The binder covers a largely nonpolar surface of thiamine-phosphate synthase from an unclassified Schaalia, formed by two helices and the loops beside them. Leucine, alanine and isoleucine supply much of this patch, with a few charged and polar residues among them.

The target sequence is: MHEHQRPAPDLRCYLVTDEDLCASAGRSVLDTVIRAVDGGATCVQLRAKTTDGGPFLDDVCDVARAVGTRVPVLVNDRVDVYLAAKALGVPVAGVHVGQADLPARIVRQLIGDDAYLGLSVGTEDEARVAREEGAADHVGLSVLRTTSTKTDTPEVLGYQGCQRLAEIVGMPSCVIGGVQVDDVAPLARAGVNGVAVVSAICAADDPAAAAADFFNAWSMQQGD

The starting design, a 63-residue minibinder, is: GSDESRSERNPEYVESLQKALAILEEILEEVKADPSSNPDDKRAIEVQLRRQIALLKALLKRA

Here is the predicted structure of the unmutated complex.
């Protein structure tokens, strides 16, 4: 049941970039994105290495020119960079923000009704607010599992937590945080619509093959 | 002048940035004027809006 009527991107294989992880595999972000999209990534989110807007704008424009007519390219956090890229005429599709970034209602005012807006949620209260506010068209559930042994990580949801938040939020959802291909089946059963993948694609030996594995895993769930 | 082409502006680009900047500045003033918000949250939003205004102003200056 969709009470929100905003269209959302295809979340099944949602690449979220990490420049350091791409570099650890000897690749640029741009090359990683191109390979992942060739392999079946359905959506791309770009994240900045630094707070410098100009270099990040250049990266966003390069990626959007390369793949932005094939899959949606979203910009993380930096609404200003998104607006500048759109003004340059490159095919950027929207923005994703977290709870510490600009509030989603403000972001929606800035980007308009035709752009995608994703919002990170990690608690039941955040999911309820996201649903009631109606600004986002999809959410990222954070996090499935920790990728660190240190404290101070976001609350770990597990499959059951993801199921609960997906139900509350009432809009398309994907999950982030240490996601692997074997997570797709239990997440599909939990009612999650996709996965946001960082290390499993960015650091992969073959990003195209890694993206294909995620996409095919989703295809197997829909056939069953 | 060897770099005179860099000083020419794309009118659609400039207009789009100017519209975005105007909206950001209006929202900043609304946030500043809102007495109902938690002061720490209000300050955090203002810092982020000022950061984004500064980028758009810098891009307009170079355009």
């Amino acid at each position: 049941m969709h009470e929100h009527q905003r269209p959302a991107p295809d979340l099944r294989c949602y690449l979220v970039t990490d420049e350091d992880l791409c570099a650890s595999a000897g690749r640029s972000v741009l090359d990683t994105v191109i390979r992942a999209v060739d392999g079946g990534a359905t959506c791309v989110q770009l994240r900045a290495k630094t707070t410098d807007g100009g270099p990040f704008l250049d990266d966003v424009c390069d990626v959007a020119r390369a793949v932005g007519t094939r899959v949606p390219v979203l910009v993380n956090d930096r609404v200003d960079v998104y607006l500048a890229a759109k003004a340059l005429g490159v095919p950027v599709a929207g923005v994703h923000v977290g709870q510490a970034d600009l509030p989603a209602r403000i972001v929606r005012q800035l980007i308009g009704d035709d752009a995608y807006l994703g919002l990170s949620v990690g608690t039941e209260d955040e999911a309820r607010v996201a649903r009631e506010e109606g600004a986002a068209d999809h959410v990222g559930l954070s996090v499935l599992r920790t990728t660190s042994t240190k404290t101070d990580t976001p609350e770990v949801l597990g499959y059951q937590g993801c199921q609960r938040l997906a139900e509350i939020v009432g809009m398309p959802s994907c999950v982030i945080g240490g996601v692997q291909v074997d997570d797709v089946a239990p997440l599909a059963r939990a009612g999650v619509n996709g996965v946001a993948v960082v290390s499993a694609i960015c650091a992969a030996d073959d990003p195209a093959a890694a993206a294909a594995d995620f996409f095919n895993a989703w295809s197997m769930q829909q056939g069953d | 002048g060897s770099d005179e082409s860099r000083s020419e502006r794309n009118p659609e680009y400039v207009e789009s940035l100017q519209k975005a900047l105007a909206i950001l500045e209006e929202i900043l003033e609304e946030v500043k004027a809102d007495p109902s918000s938690n002061p720490d949250d209000k300050r955090a939003i203002e810092v982020q809006l000022r950061r984004q205004i500064a980028l758009l102003k810098a891009l307009l200056k170079r355009a």

All structures and binding outcomes described here are computed predictions, and none has been measured. The binder meets the target with its second and third helices. Each binder mutant is made from, and compared with, the best design so far, called the baseline.

## Q52->I

Binder Q52, in helix 3, rests against target D80. If isoleucine is introduced here, binding is predicted to stay about the same, so the baseline stands. I52 adds target L102, but a salt bridge from binder R51 to target D77 and some packing further along the helix disappear, perhaps cancelling the gain.

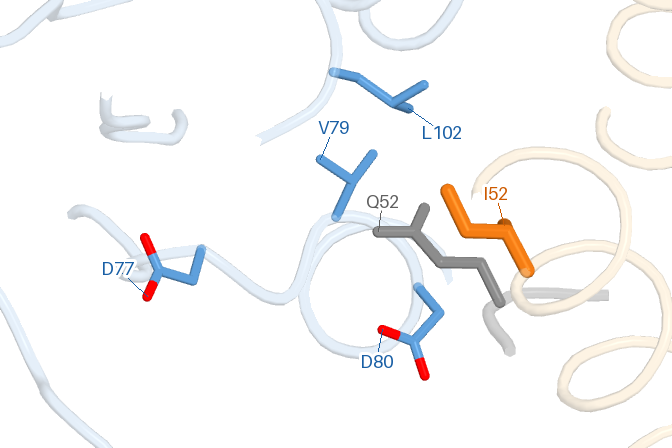
Q52->I, with the old side chain gray, the new one orange, and target D77, V79, D80 and L102 blue. Only one of the repeated predictions is pictured each time, with dashes for its possible hydrogen bonds; only those that persist from model to model count as bonds in the text.

## E46->V

Binder E46, in helix 3, has no stable contact with the target. In the computational screen, valine is predicted to strengthen binding, and it is kept. V46 makes no stable contact either, and binder R51 loses its salt bridge, so the contacts do not explain the gain.

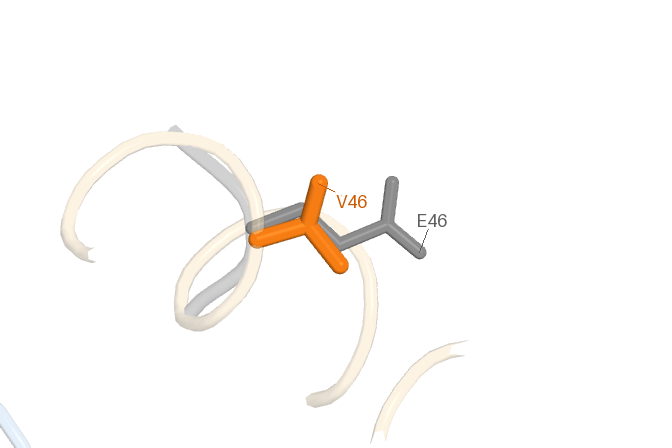
E46->V, with no target residue near enough to draw.

## E30->L + L55->I

Binder E30, in helix 2, grazes target Q109, while L55, in helix 3, lies against target G53, D80 and V81. The modelled mutant seems to bind far less strongly than the baseline and is discarded. It cannot be placed reliably on the target, and neither mutation can be blamed alone.

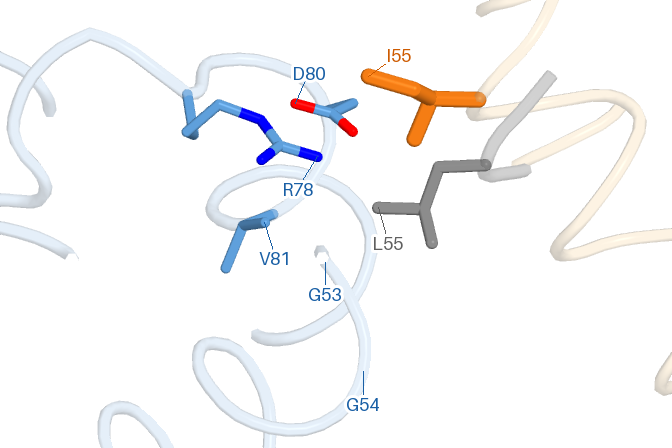
L55->I with target G53, G54, R78, D80 and V81.

## Y13->H

Binder Y13, in helix 2, covers target A87 and L88. By the model's reckoning, the histidine mutant is a far weaker binder than the baseline. No dependable arrangement emerges, but a smaller, more polar ring plausibly covers these nonpolar residues poorly.

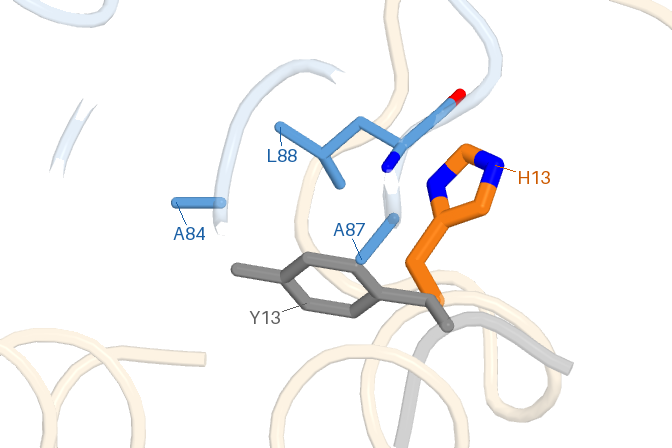
Y13->H with target A84, A87 and L88.

## A20->F

Binder A20, in helix 2, touches target L83. With phenylalanine here, the prediction is tighter binding, and the mutant becomes the baseline. F20 retains that partner, probably burying more of it than a methyl group can. Other contacts shift: binder Y13 gains target A84, and binder L55 trades target G53 and V81 for R78.

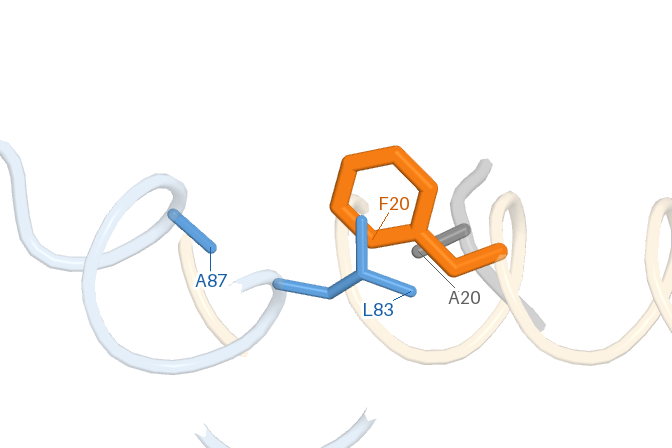
A20->F with target L83 and A87.

## Y13->T

Binder Y13 now spans target A84, A87 and L88. The predicted consequence of threonine is that binding worsens greatly, so tyrosine stays. The binder's placement is again uncertain. A short, beta-branched side chain probably lacks the ring's reach and suits the helix less well.

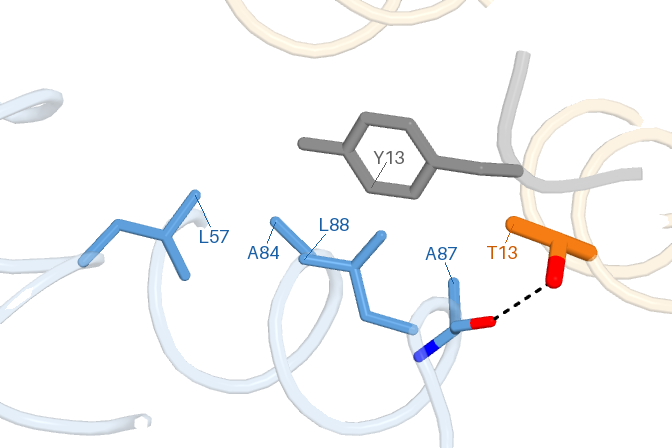
Y13->T with target L57, A84, A87 and L88.

## S16->R + L55->N

Binder S16, in helix 2, only brushes target A87, and binder L55 contacts target R78 and D80. If both mutations are introduced, binding is expected to improve, and both are carried forward. R16 lies against target A87 and hydrogen-bonds to its backbone, while N55 keeps the leucine's partners. Arginine's reach may help, as may a polar amide beside two charged residues, but their contributions cannot be separated.

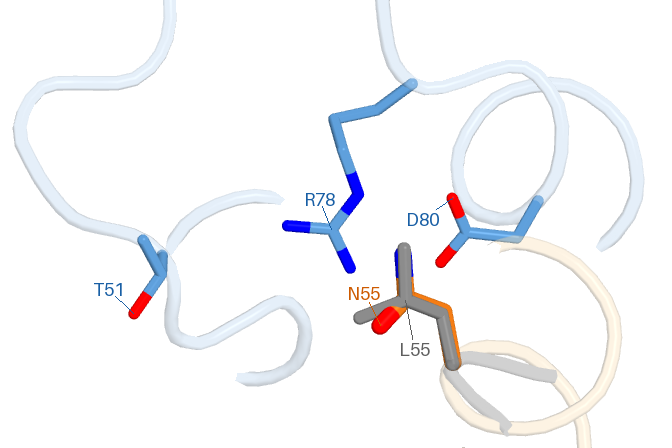
L55->N with target T51, R78 and D80.

## Y13->R + L59->I

Binder Y13 covers target A84, A87 and L88, and L59, in helix 3, meets target G53, D80 and V81. The screen predicts much weaker binding, and the pair is dropped. R13 retains only target L88, I59 moves to target L57 and A84, and binder R62 loses a salt bridge with target D58. Losing tyrosine is a plausible cause, given the earlier replacements, although I59 may contribute.

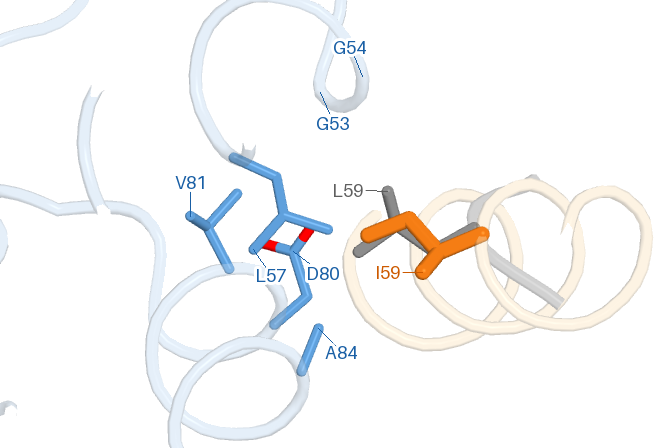
L59->I with target G53, G54, L57, D80, V81 and A84.

## L59->F

Binder L59, against target G53, D80 and V81, now changes alone. The phenylalanine mutant appears in the model to bind less strongly than the baseline and is set aside. F59 meets target L57, A84 and L88, and the whole binder sits differently, suggesting that this baseline cannot fit the ring without moving.

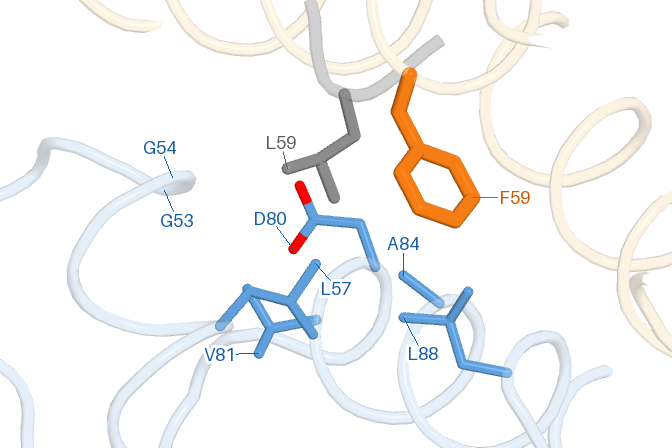
L59->F with target G53, G54, L57, D80, V81, A84 and L88.

## S37->I

Binder S37 lies in the loop between helices 2 and 3, without lasting target contact. The model rates the isoleucine mutant a weaker binder, so serine remains. I37 also lacks a partner, leaving the result unexplained by contacts; the loop may prefer a small polar residue.

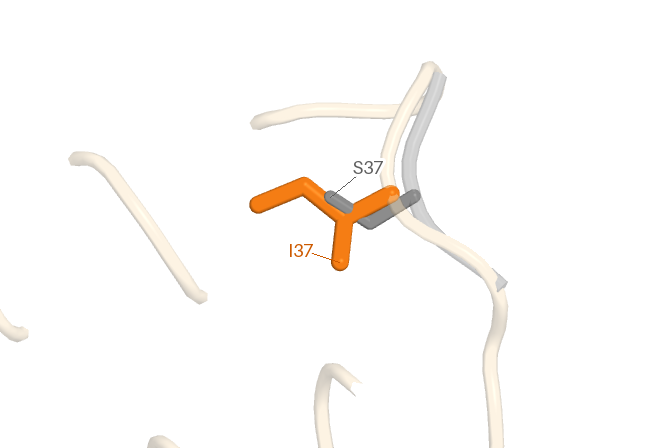
S37->I, with the old binder overlaid on the new pose and no target residue near enough to draw.

## I27->V + Q52->I

Binder I27, in helix 2, contacts target Q109 and L110. Binder Q52 now touches target L102 and hydrogen-bonds to the backbone of target D80. For this pair, the prediction is tighter binding, and it enters the baseline. V27 adds target I106, I52 packs against target D80 without the hydrogen bond, and binder F20 spreads onto target K86 and A87. A closer nonpolar fit may be responsible. Q52->I alone is neutral on an earlier baseline, which does not establish that valine deserves the credit here.

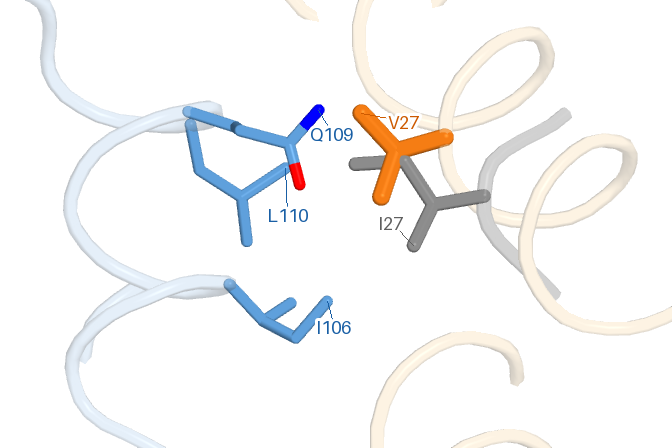
I27->V with target I106, Q109 and L110.

## L24->A

Binder L24, in helix 2, leans on target L110. The computed result of shortening it to alanine is that binding holds, and the baseline is unchanged. A24 scarcely reaches target L110, and binder I23 loses it, suggesting that these contacts contribute little.

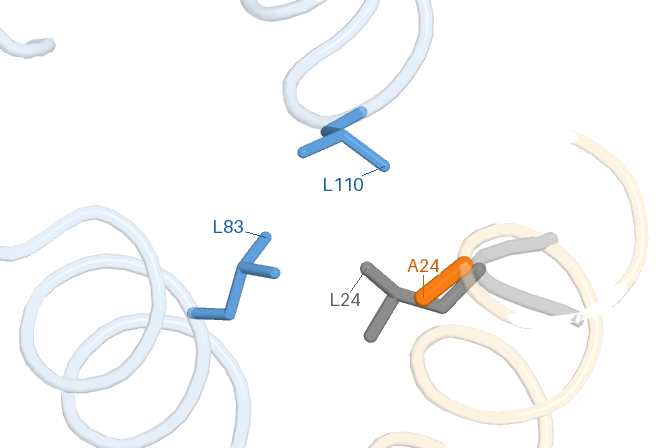
L24->A with target L83 and L110.

## L17->Y + V27->E

In helix 2, binder L17 touches target A87, and binder V27 sits against target I106, Q109 and L110. If both are replaced, binding is predicted to weaken, so neither mutation is kept. Y17 adds target A84 and E27 keeps the valine's partners, but binder E30 loses a hydrogen bond to target Q109. A carboxylate beside nonpolar side chains is probably costly, though the bulkier tyrosine could also matter.

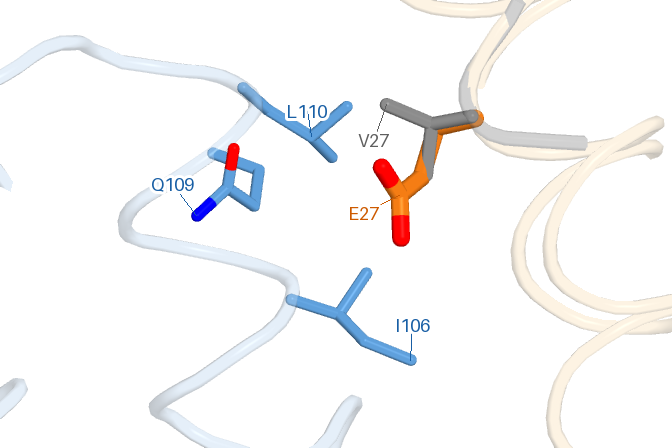
V27->E with target I106, Q109 and L110.

## I23->T + L59->F

Binder I23, in helix 2, contacts target L110, while binder L59 now only skims target A84. The screen predicts essentially unchanged binding, and the baseline stands. T23 just reaches target Q109, whereas F59 lies against target G53, L57, V81 and A84. A loss and a gain may cancel, or both may be unimportant.

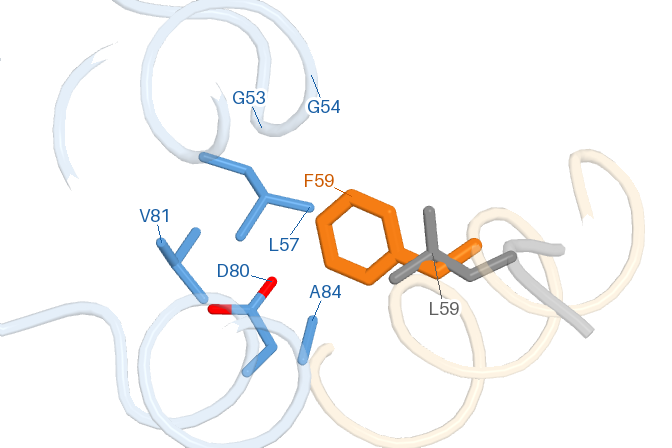
L59->F with target G53, G54, L57, D80, V81 and A84.

## F20->L

Binder F20 covers target L83, K86 and A87. As modelled, the leucine mutant seems to bind less strongly, so phenylalanine stays. L20 reaches only target L83, and binder E30 loses its hydrogen bond. Together with the alanine comparison, this suggests that the ring's breadth matters beyond simple hydrophobicity.

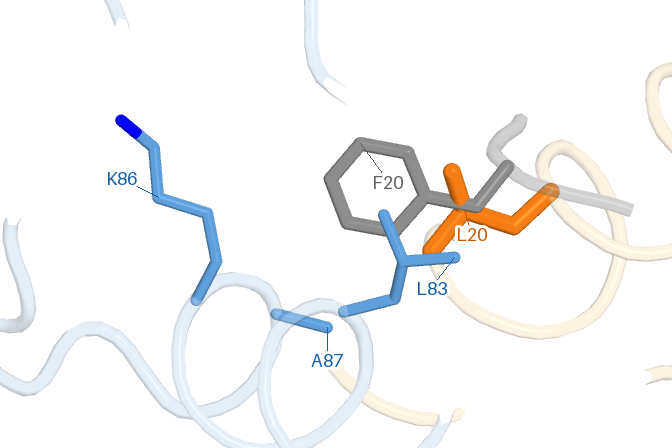
F20->L with target L83, K86 and A87.

## S2->E

Binder S2, in the N-terminal loop, has no persistent target partner. By the model's estimate, the glutamate mutant binds about as well as the baseline, which is retained. E2 finds no partner either, so its charge probably stays in solvent.

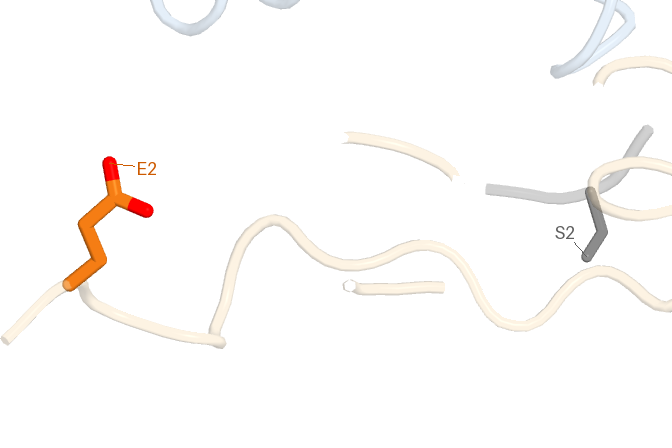
S2->E, with the old binder overlaid on the new pose and no target residue near enough to draw.

## L24->A + D41->E

Binder L24 contacts target L110, while D41, in helix 3, has no steady partner. For these mutations, predicted binding is much like that of the baseline, which stays. A24 again nearly loses target L110, and the longer E41 brushes target P103 and R105, probably too lightly to matter.

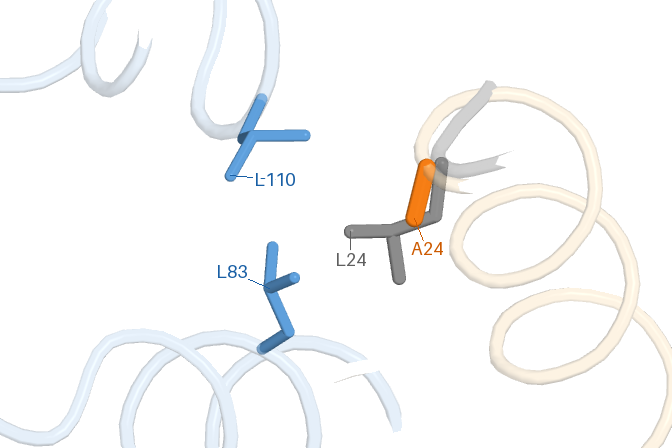
L24->A with target L83 and L110.

## L59->F on the current baseline

Binder L59 has only a glancing contact with target A84. The predicted effect of phenylalanine alone is that binding holds, and leucine is retained. F59 meets target G53, L57, V81 and A84, while binder I23 loses target L110. Unlike the earlier baseline, this one apparently accommodates the ring, though without benefit.

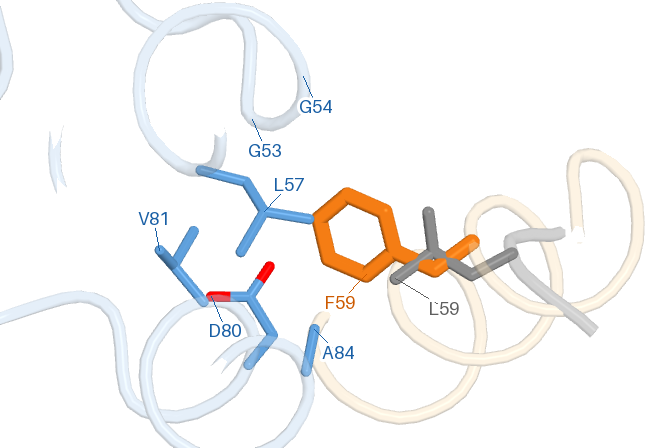
L59->F with target G53, G54, L57, D80, V81 and A84.

## The resulting design and its interface

The best design carries S16->R + A20->F + I27->V + E46->V + Q52->I + L55->N. It is predicted to bind far better than the starting design, and its interface is modelled with confidence.

Its sequence is: GSDESRSERNPEYVERLQKFLAILEEVLEEVKADPSSNPDDKRAIVVQLRRIIANLKALLKRA

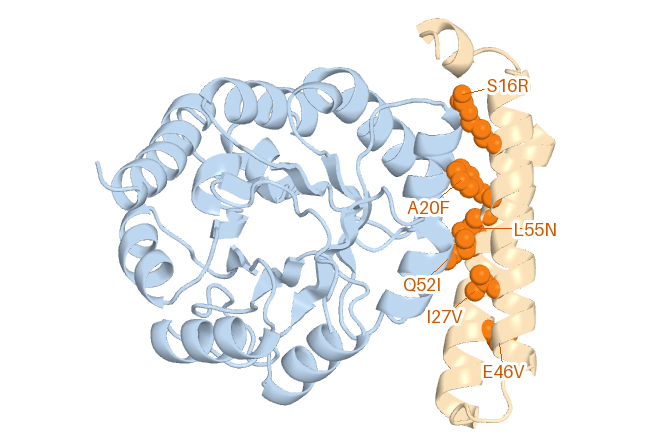
The whole final complex, with the target pale blue, the binder pale orange and side chains that differ from the start as orange spheres.

The predictions favor two aromatic residues on binder helix 2: tyrosine at 13 over target A87 and L88, and phenylalanine at 20 across target L83, K86 and A87. Arginine at 16, bonding to the backbone of target A87, and a compact nonpolar residue at 27, beside target I106 and L110, are also favored, although each is supported only as part of a pair.

On helix 3, the favored design sets nonpolar I52 and a hydrogen-bonding N55 against target D80, with the same caveat. Binder I45, Q48 and L49 cover the target loop around L102 but are untested, and valine at 46 helps for reasons the contacts do not show.

Binder positions 2, 23, 24 and 41 tolerate the changes tried, and extra bulk at 59 brings no predicted gain. The predictions argue against histidine or threonine at 13, a smaller side chain at 20 and isoleucine at loop position 37, and, less directly, against charge at 13 or 27.